A tryptophan on a β-strand was the landmark of this site on the target, a DUF3224 domain-containing protein from Kutzneria. Around it lay other aromatic and aliphatic strand residues, bordered by loops carrying aspartates and a proline.

The target sequence: MSTFRYTRWDEKTVAEAEGGPKVAHADVDFVYEGPLTGESRAQLLLHYRPDGTGTFVGYELLTGSFDGEPGSFVLAHNGTFDADGIESTFEIRSGTEVRGAGGYKSGPSQEVPYTITSR

The starting design, a 70-residue minibinder: DVEALFAALDAFDEDGENVPEIFLFNYRNYKRRYRRLEEEGDSEDAEEEREKIEEALRYLLELFEFLRNQ

The predicted pose of the binder on its target:
């Protein structure tokens, strides 16, 4: 029930070292259902290790609602990826306030379950 | 079948510019694991693991096809 879907993923290399780490930028669109609803766009910076695993950070701007309250929300992400998939935790912000937190851990899928971990 | 999944996913891997590298890495790993299990023979555990990988590959193909068409 609590899910999001990727609806666009544009990724490009920003910097790389031969045989070494790579930094990439991903511009990603999402659609949320559940405690979060609406459409969002995120800017993620990805650190790829030479073995293809890595980490990412970024900000996502969601236009919709959180727990039924309409508005614009920023999700501040801190995550990892590996051979099995992607994991993230995020803080949910509105204005100058932190409104909650959540996360997800999933293999590659167009539709991803997420949880709200505090409110 | 699985060989059809590999052929379709390999086409996306060859044209990686339009597919997230994160998910291409997942594909390559799943394919490698599947091929290794094939070489190990047909134990009940190996067949079960191959079936799980095949399901993951179907989800991955669906994701790539959706993203490509955006």
């Amino acid at each position: 029930m609590s899910t999001f879907r990727y609806t666009r993923w544009d990724e490009k290399t920003v910097a790389e070292a031969e045989g070494g780490p790579k930094v990439a930028h991903a511009d990603v669109d999402f659609v949320y259902e559940g405690p979060l609803t609406g459409e969002s766009r995120a800017q993620l910076l990805l650190h790829y290790r030479p073995d293809g695993t890595g980490t990412f950070v970024g900000y996502e701007l969601l236009t919709g609602s959180f727990d039924g309250e309409p508005g614009s929300f920023v999700l501040a992400h801190n995550g990892t990826f590996d051979a099995d998939g992607i994991e993230s935790t995020f803080e949910i912000r509105s204005g100058t306030e932190v409104r909650g937190a959540g996360g997800y851990k999933s293999g590659p899928s167009q539709e991803v379950p997420y949880t709200i971990t505090s409110r | 079948d699985v060989e059809a999944l590999f052929a379709a996913l390999d086409a996306f891997d060859e044209d990686g510019e339009n597919v997230p590298e994160i998910f291409l890495f997942n594909y390559r790993n799943y394919k490698r694991r599947y091929r290794r299990l094939e070489e190990e023979g047909d134990s009940e555990d190996a067949e079960e693991e191959r079936e799980k990988i095949e399901e993951a590959l179907r989800y991955l193909l669906e994701l790539f096809e959706f993203l490509r068409n955006q």

Nothing was measured in a lab, so every structure and every outcome here was a computed prediction.

The binder met the target mainly through its second and third helices. On helix 2, Ile22 and Phe23 lay against the target's Trp9 and its hydrophobic neighbours, while Asn26 hydrogen bonded to the target backbone at Asp82 and Ala83. Helix 3 ran past the target's Pro108 to Gln110 loop and on to the strand bearing Trp9. Each candidate carried one or two swaps made on the template, meaning the best design so far, and was judged against it.

The first candidate carried Leu63→Ile in helix 3. Basically, this swap pushed predicted binding downward. Leucine had rested against the target's Ser109 and Gln110, whereas the isoleucine version could not be placed reliably on the target. Isoleucine branches closer to the backbone, which may have cost it reach or suited the helix less well. The starting design remained the template.

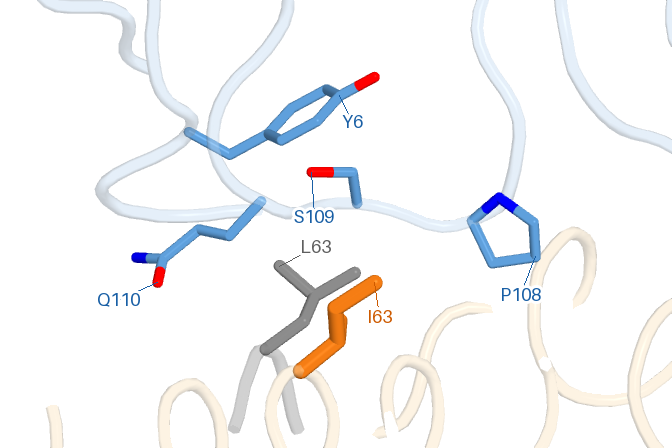
Leu63→Ile, with the old side chain in gray, the new one in orange, and the target's Tyr6, Pro108, Ser109 and Gln110 in blue. Only one of the repeated predictions is pictured each time, with dashes for its possible hydrogen bonds; the description keeps to bonds found in a majority of the models.

The Phe25→Met candidate, altered in helix 2, was expected to bind about on par with the template. The ring had spread across the target's Asp51, Gly52, Asp82 and Ala83, and methionine kept only Gly52 and Asp82. A flexible nonpolar chain apparently covered enough of this patch. With no clear gain, the swap was set aside.

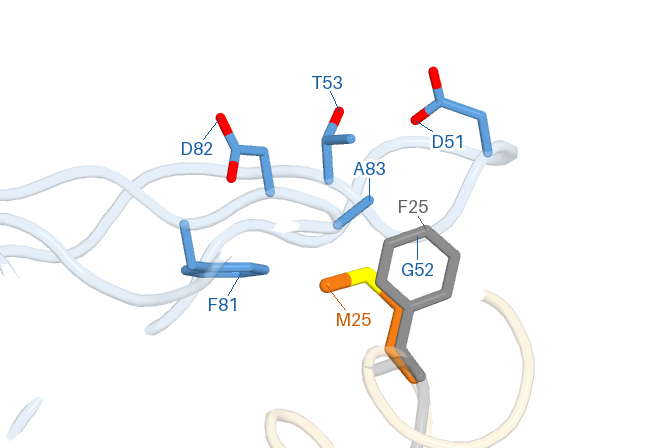
Phe25→Met beside the target's Asp51, Gly52, Asp82 and Ala83.

Asn29→Ile in helix 2 came together with Leu63→Lys in helix 3. The predicted consequence was weakened binding. Asn29 had touched the target's Ala83, and Leu63 its Ser109 and Gln110, but the new complex was too uncertain to read. A lysine charge may have been costly to tuck into the interface, although either swap could have been responsible. Neither was kept.

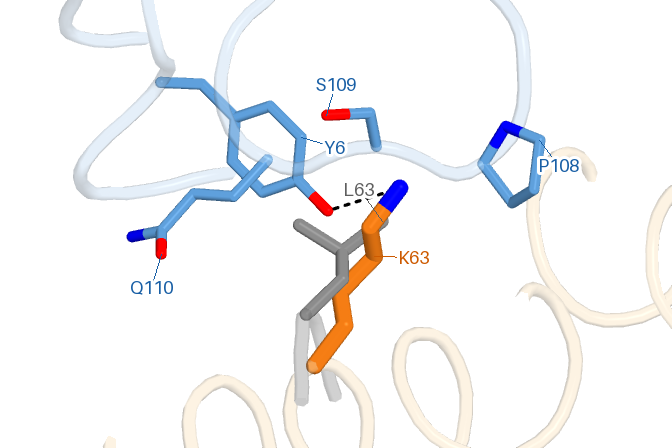
Leu63→Lys near the target's Tyr6, Pro108, Ser109 and Gln110.

Once Leu63→Phe was in the sequence, predicted affinity was much higher. Phenylalanine kept leucine's contacts with the target's Ser109 and Gln110 and also reached its Tyr6. The larger, flat side chain probably bridged loop and strand, giving the tyrosine an aromatic partner. The gain came even though the binder's Arg33 lost its salt bridge to the target's Asp84, and the binder's Leu67 left the target's Trp9. This candidate became the template.

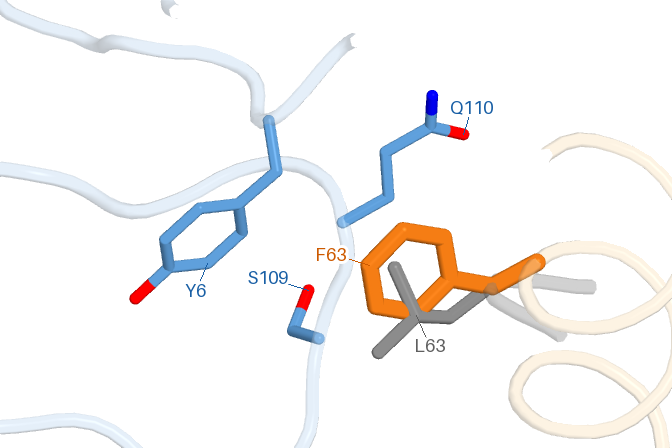
Leu63→Phe with the target's Tyr6, Ser109 and Gln110.

The next candidate combined Asn18→Ser, in the loop before helix 2, with Phe63→Leu. In essence, the pair moved predicted binding down. Asn18 had grazed the target's Trp9, and serine found no lasting partner. Leu63 lay along the target's Pro108 to Gln110 loop but fell short of Tyr6. Since this undid the preceding swap, the missing ring was the likelier cause, though serine's share was not isolated. The template kept Asn18 and Phe63.

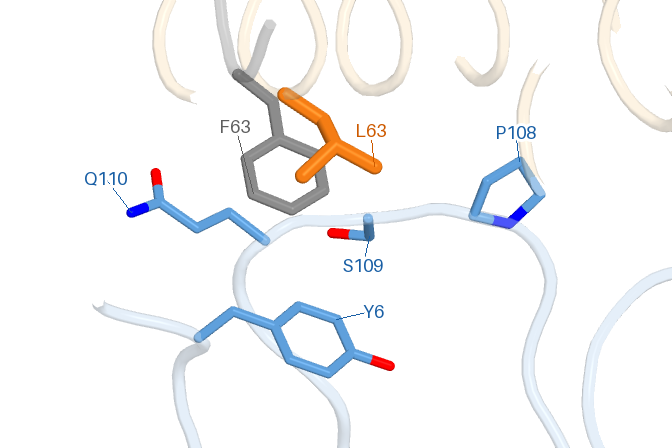
Phe63→Leu alongside the target's Tyr6, Pro108, Ser109 and Gln110.

A candidate with Phe25→Tyr in helix 2 and Leu60→Lys in helix 3 was expected to bind more weakly than the template. Tyrosine met the same target residues as phenylalanine (Gly52, Thr53, Asp82 and Ala83), and lysine, like leucine, lay against the target's Pro108. Among other shifts, the binder's Ile22 lost the target's Trp9 and Leu46. Added polarity at either position may have made the packing less favorable, but the two effects could not be separated. Both swaps were dropped.

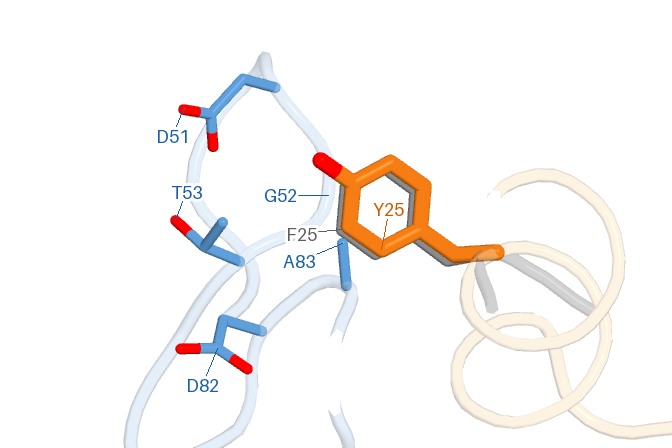
Phe25→Tyr beside the target's Gly52, Thr53, Asp82 and Ala83.

The computed consequence of Asn18→Gly was weakened binding. The loop's faint contact with the target's Trp9 disappeared, and the binder's Phe23 came away from the target's Tyr6. Glycine allows a backbone more freedom, which might have altered how helix 2 sat in this template, but the contacts offered only a thin explanation. The template stayed as it was.

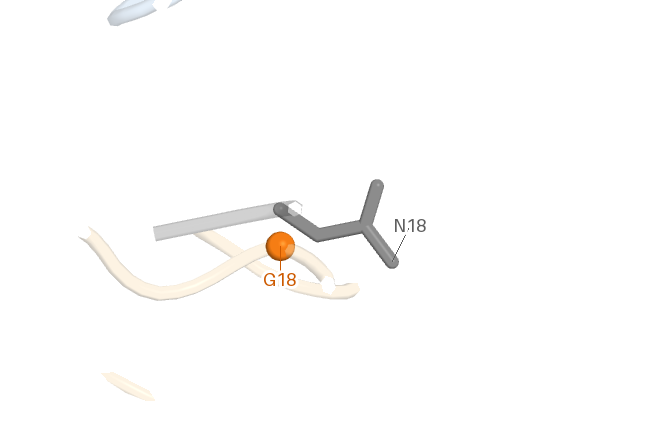
Asn18→Gly, with no target residue near enough to be drawn.

With Ile22→Pro in helix 2, modelled affinity was much lower. In the template, isoleucine had nestled among the target's Trp9, Leu46, Tyr48, Phe81 and Ile86, the hydrophobic centre of the site. With proline, no dependable bound arrangement emerged. Its short ring probably could not fill that space, and it may also have constrained the start of the helix. Ile22 stayed.

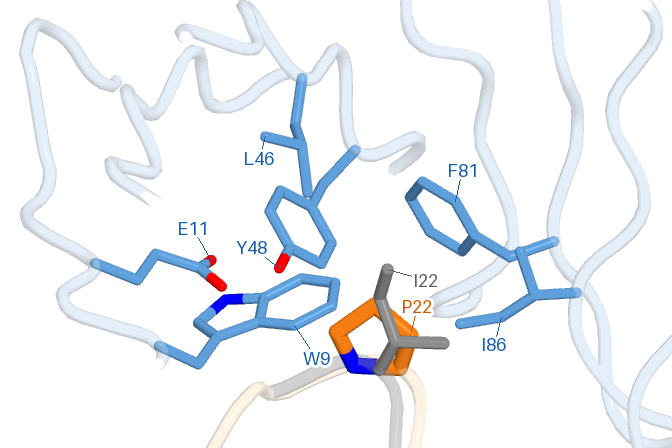
Ile22→Pro among the target's Trp9, Leu46, Tyr48, Phe81 and Ile86.

Put simply, Phe23→His, one position along, drove predicted binding sharply downward. Phenylalanine had fitted between the target's Tyr6, Ile86 and Pro108, and the histidine candidate had no trustworthy placement. Histidine is also aromatic, but it is smaller and its ring nitrogens favor hydrogen bonding partners, so it likely matched these greasy surroundings poorly. The swap was discarded.

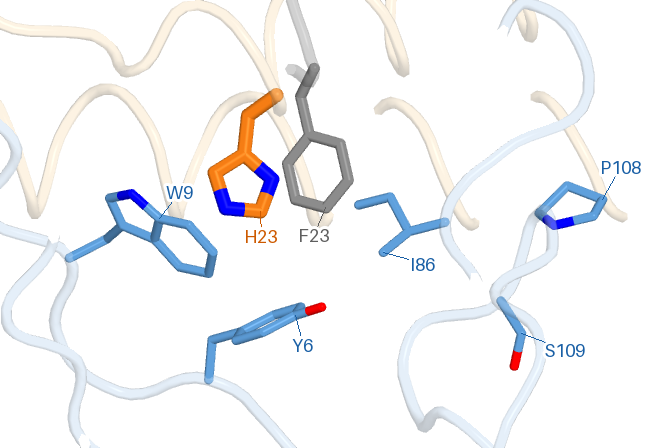
Phe23→His with the target's Tyr6, Trp9, Ile86 and Pro108.

The Gln70→Leu candidate, changed at the binder's C-terminus, was predicted to bind far more weakly than the template. Glutamine had only brushed the target's Thr7, yet with leucine the binder's whole position became uncertain. So light a contact did not explain so large a loss. Gln70 was retained.

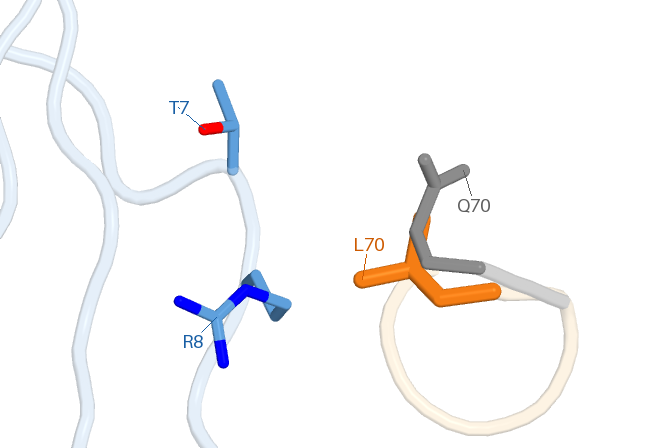
Gln70→Leu near the target's Thr7 and Arg8.

For Phe63→Trp, the modelled consequence was weaker binding. Tryptophan kept the target's Tyr6 and Gln110 and reached Trp9, but gave up Ser109. The binder's Leu67 also lost the target's Arg8, while its Arg33 regained the salt bridge to the target's Asp84. Reaching Tyr6 was evidently not sufficient, and the bulkier ring may have disturbed the seating of helix 3. Phe63 remained in the template.

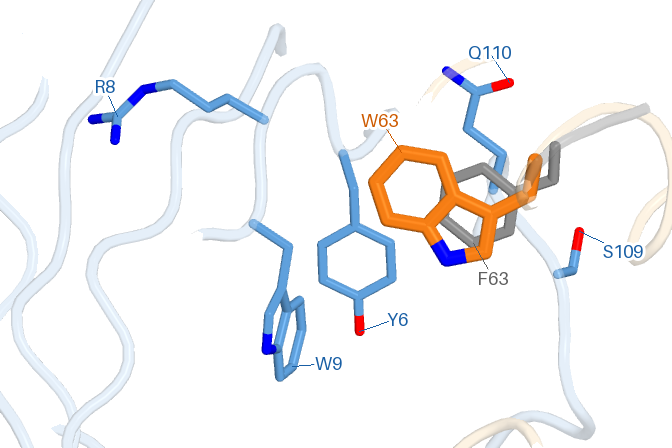
Phe63→Trp beside the target's Tyr6, Arg8, Trp9, Ser109 and Gln110.

Once Pro20→Val was in the loop leading into helix 2, predicted affinity was much lower. Valine touched the target's Trp9 as proline had, but the binder shifted on the target, and its Leu67 parted from the target's Arg8. Proline restricts the backbone and often sits well just ahead of a helix, so its value may have lain in holding that geometry. The swap was not carried forward.

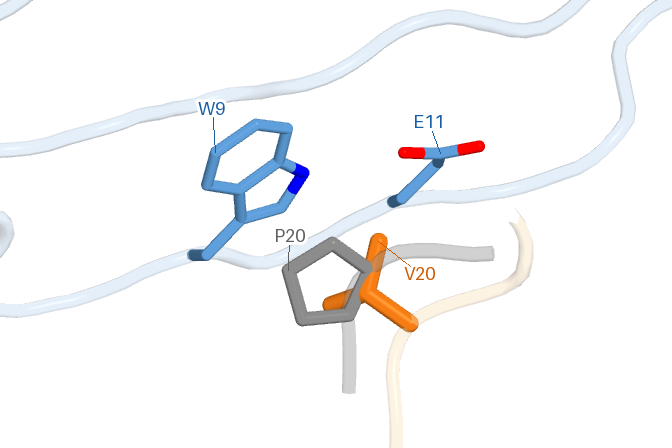
Pro20→Val next to the target's Trp9 and Glu11.

Glu21→Ser in helix 2 was paired with Gln70→Asn at the C-terminus. Basically, the two pushed predicted binding far downward. Glu21 had formed a salt bridge with the target's Lys22 and leaned on its Tyr48, despite lying near the like charge of its Glu11. Gln70 had skimmed the target's Thr7. The new complex was too doubtful to give contacts. Losing the salt bridge was a plausible cause, but position 70 had already proved sensitive by itself, so the blame could not be assigned. Neither swap was adopted.

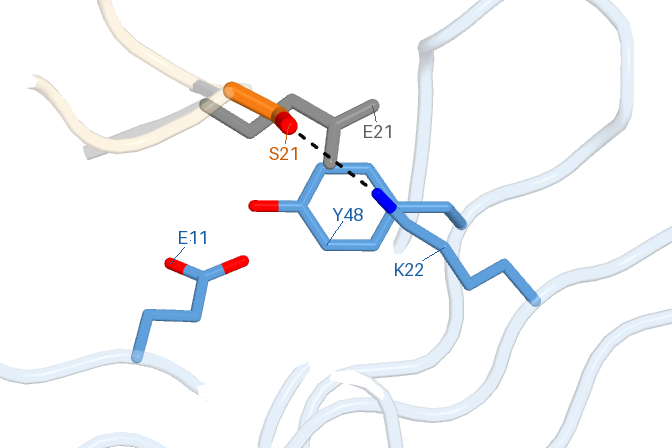
Glu21→Ser with the target's Glu11, Lys22 and Tyr48.

The Tyr59→Asp candidate, altered in helix 3, was expected to bind more strongly than the template. Neither side chain made consistent contact with the target. Elsewhere, the binder's Arg33 recovered its salt bridge with the target's Asp84, and its Ile22 lost the target's Ile86. These shifts did not clearly account for the gain, which was presumably indirect. This candidate, with Asp59 and Phe63, became the template.

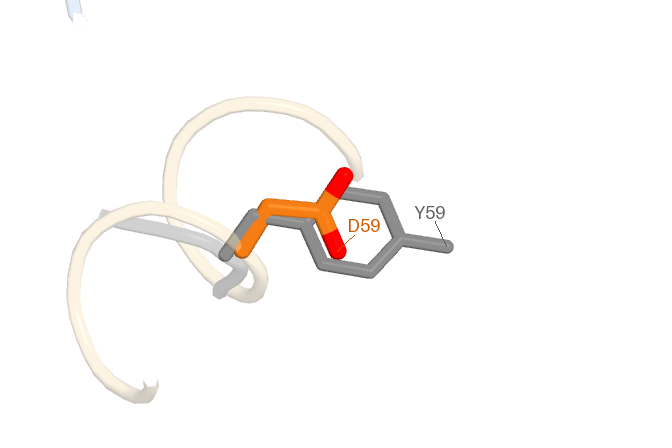
Tyr59→Asp, with no target residue close enough to appear.

The predicted consequence of Glu54→Arg, also in helix 3, was roughly preserved binding. Neither residue engaged the target, which may be why reversing the charge mattered little. The binder's Arg33 and Leu60 lost their respective target partners, Asp84 and Pro108, without evident cost. The template kept Glu54.

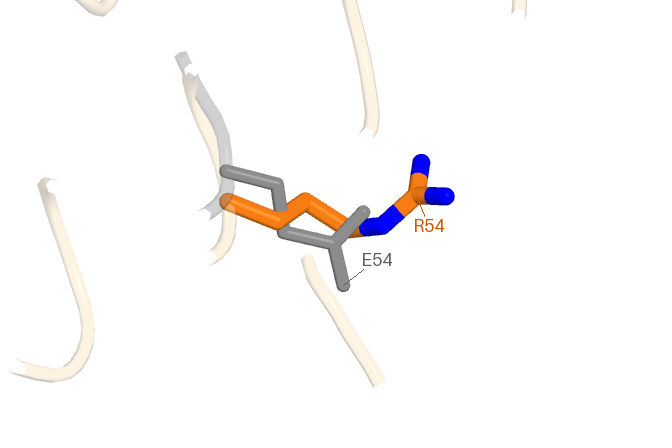
Glu54→Arg, with no target residue within drawing distance.

With Asn18→Gly in the loop and Glu39→Arg in helix 2 both in place, computed affinity was higher. Asn18 had lightly met the target's Trp9 and Asp10, and glycine grazed only Trp9. Position 39 had no stable target partner before or after. Along helix 2, however, Phe25 gained the target's Thr53, Asn29 hydrogen bonded to the target's Asp84, and Tyr30 bonded to that aspartate's backbone. Arginine may have helped by making an acidic binder less negative toward acidic target loops. Still, glycine alone had been tested only on an earlier template, where it hurt, so neither swap could take the credit. Both entered the template.

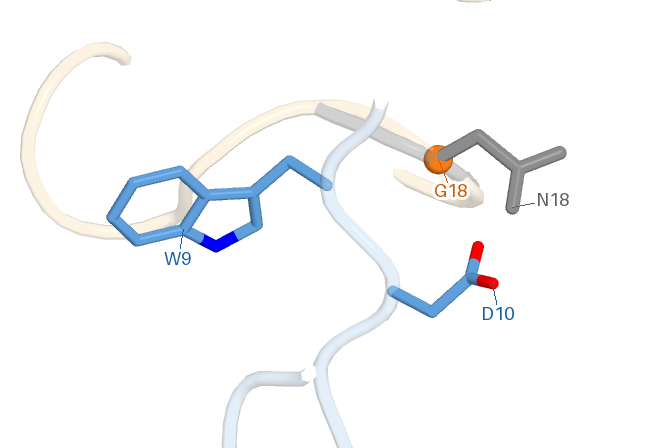
Asn18→Gly near the target's Trp9 and Asp10.

In short, Leu60→Ile in helix 3 sent predicted binding downward. Both side chains rested on the target's Pro108. The binder's Phe66 gained the target's Gln110, but its Tyr30 lost the hydrogen bond to the target backbone at Asp84. Branching near the backbone may have changed the fit around the proline, which Tyr30 also touched. Leu60 was kept.

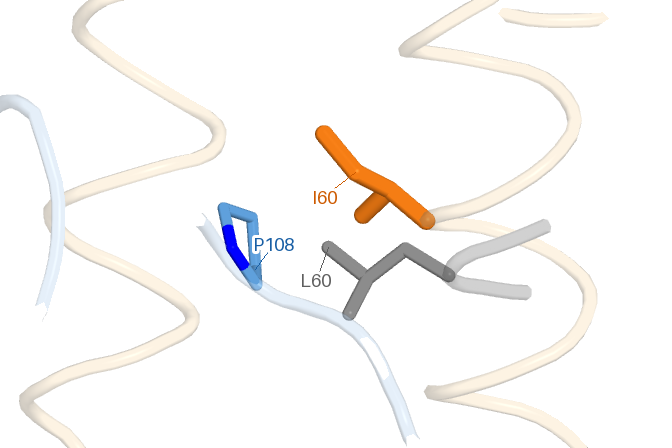
Leu60→Ile against the target's Pro108.

The best design overall therefore carried Asn18→Gly, Glu39→Arg, Tyr59→Asp and Leu63→Phe. It was predicted to bind far better than the starting design, and its interface was modelled with confidence.

Its sequence: DVEALFAALDAFDEDGEGVPEIFLFNYRNYKRRYRRLEREGDSEDAEEEREKIEEALRDLLEFFEFLRNQ

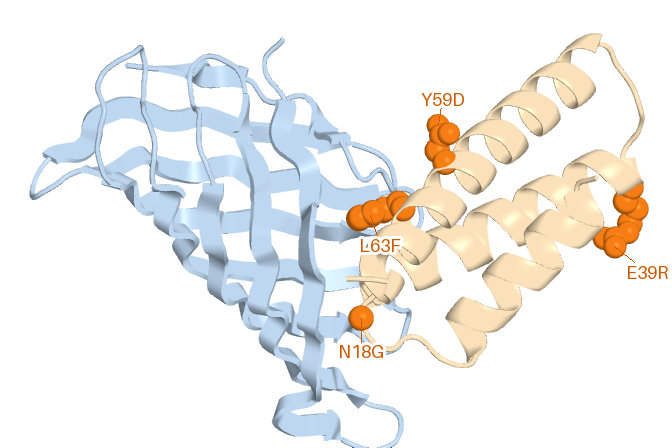
The whole final complex, with the target in pale blue, the binder in pale orange, and the side chains that differ from the start as orange spheres.

For this target, the predictions favored a hydrophobic anchor at the start of the binder's helix 2: Pro20 against the target's Trp9, Ile22 among its Trp9, Leu46, Tyr48 and Phe81, and Phe23 between its Tyr6, Ile86 and Pro108. Binder position 25 accepted either phenylalanine or methionine. Polar contacts framed the anchor, though none was tested alone. The binder's Glu21 paired with the target's Lys22, and its Asn26, Asn29 and Tyr30 hydrogen bonded to the target's Asp82 to Asp84 stretch. On helix 3, the predictions preferred leucine at 60 over the target's Pro108 and, above all, phenylalanine at 63, spanning the target's Tyr6, Ser109 and Gln110.

The predictions disfavored valine at binder position 20, proline at 22, histidine at 23, isoleucine at 60 or 63, tryptophan at 63 and leucine at 70. Lysine at 60 or 63 and serine at 21 also fared poorly, though only in paired swaps. Away from the main contacts, they favored Asp59, and Gly18 together with Arg39, added to a binder whose hydrophobic anchor was left intact.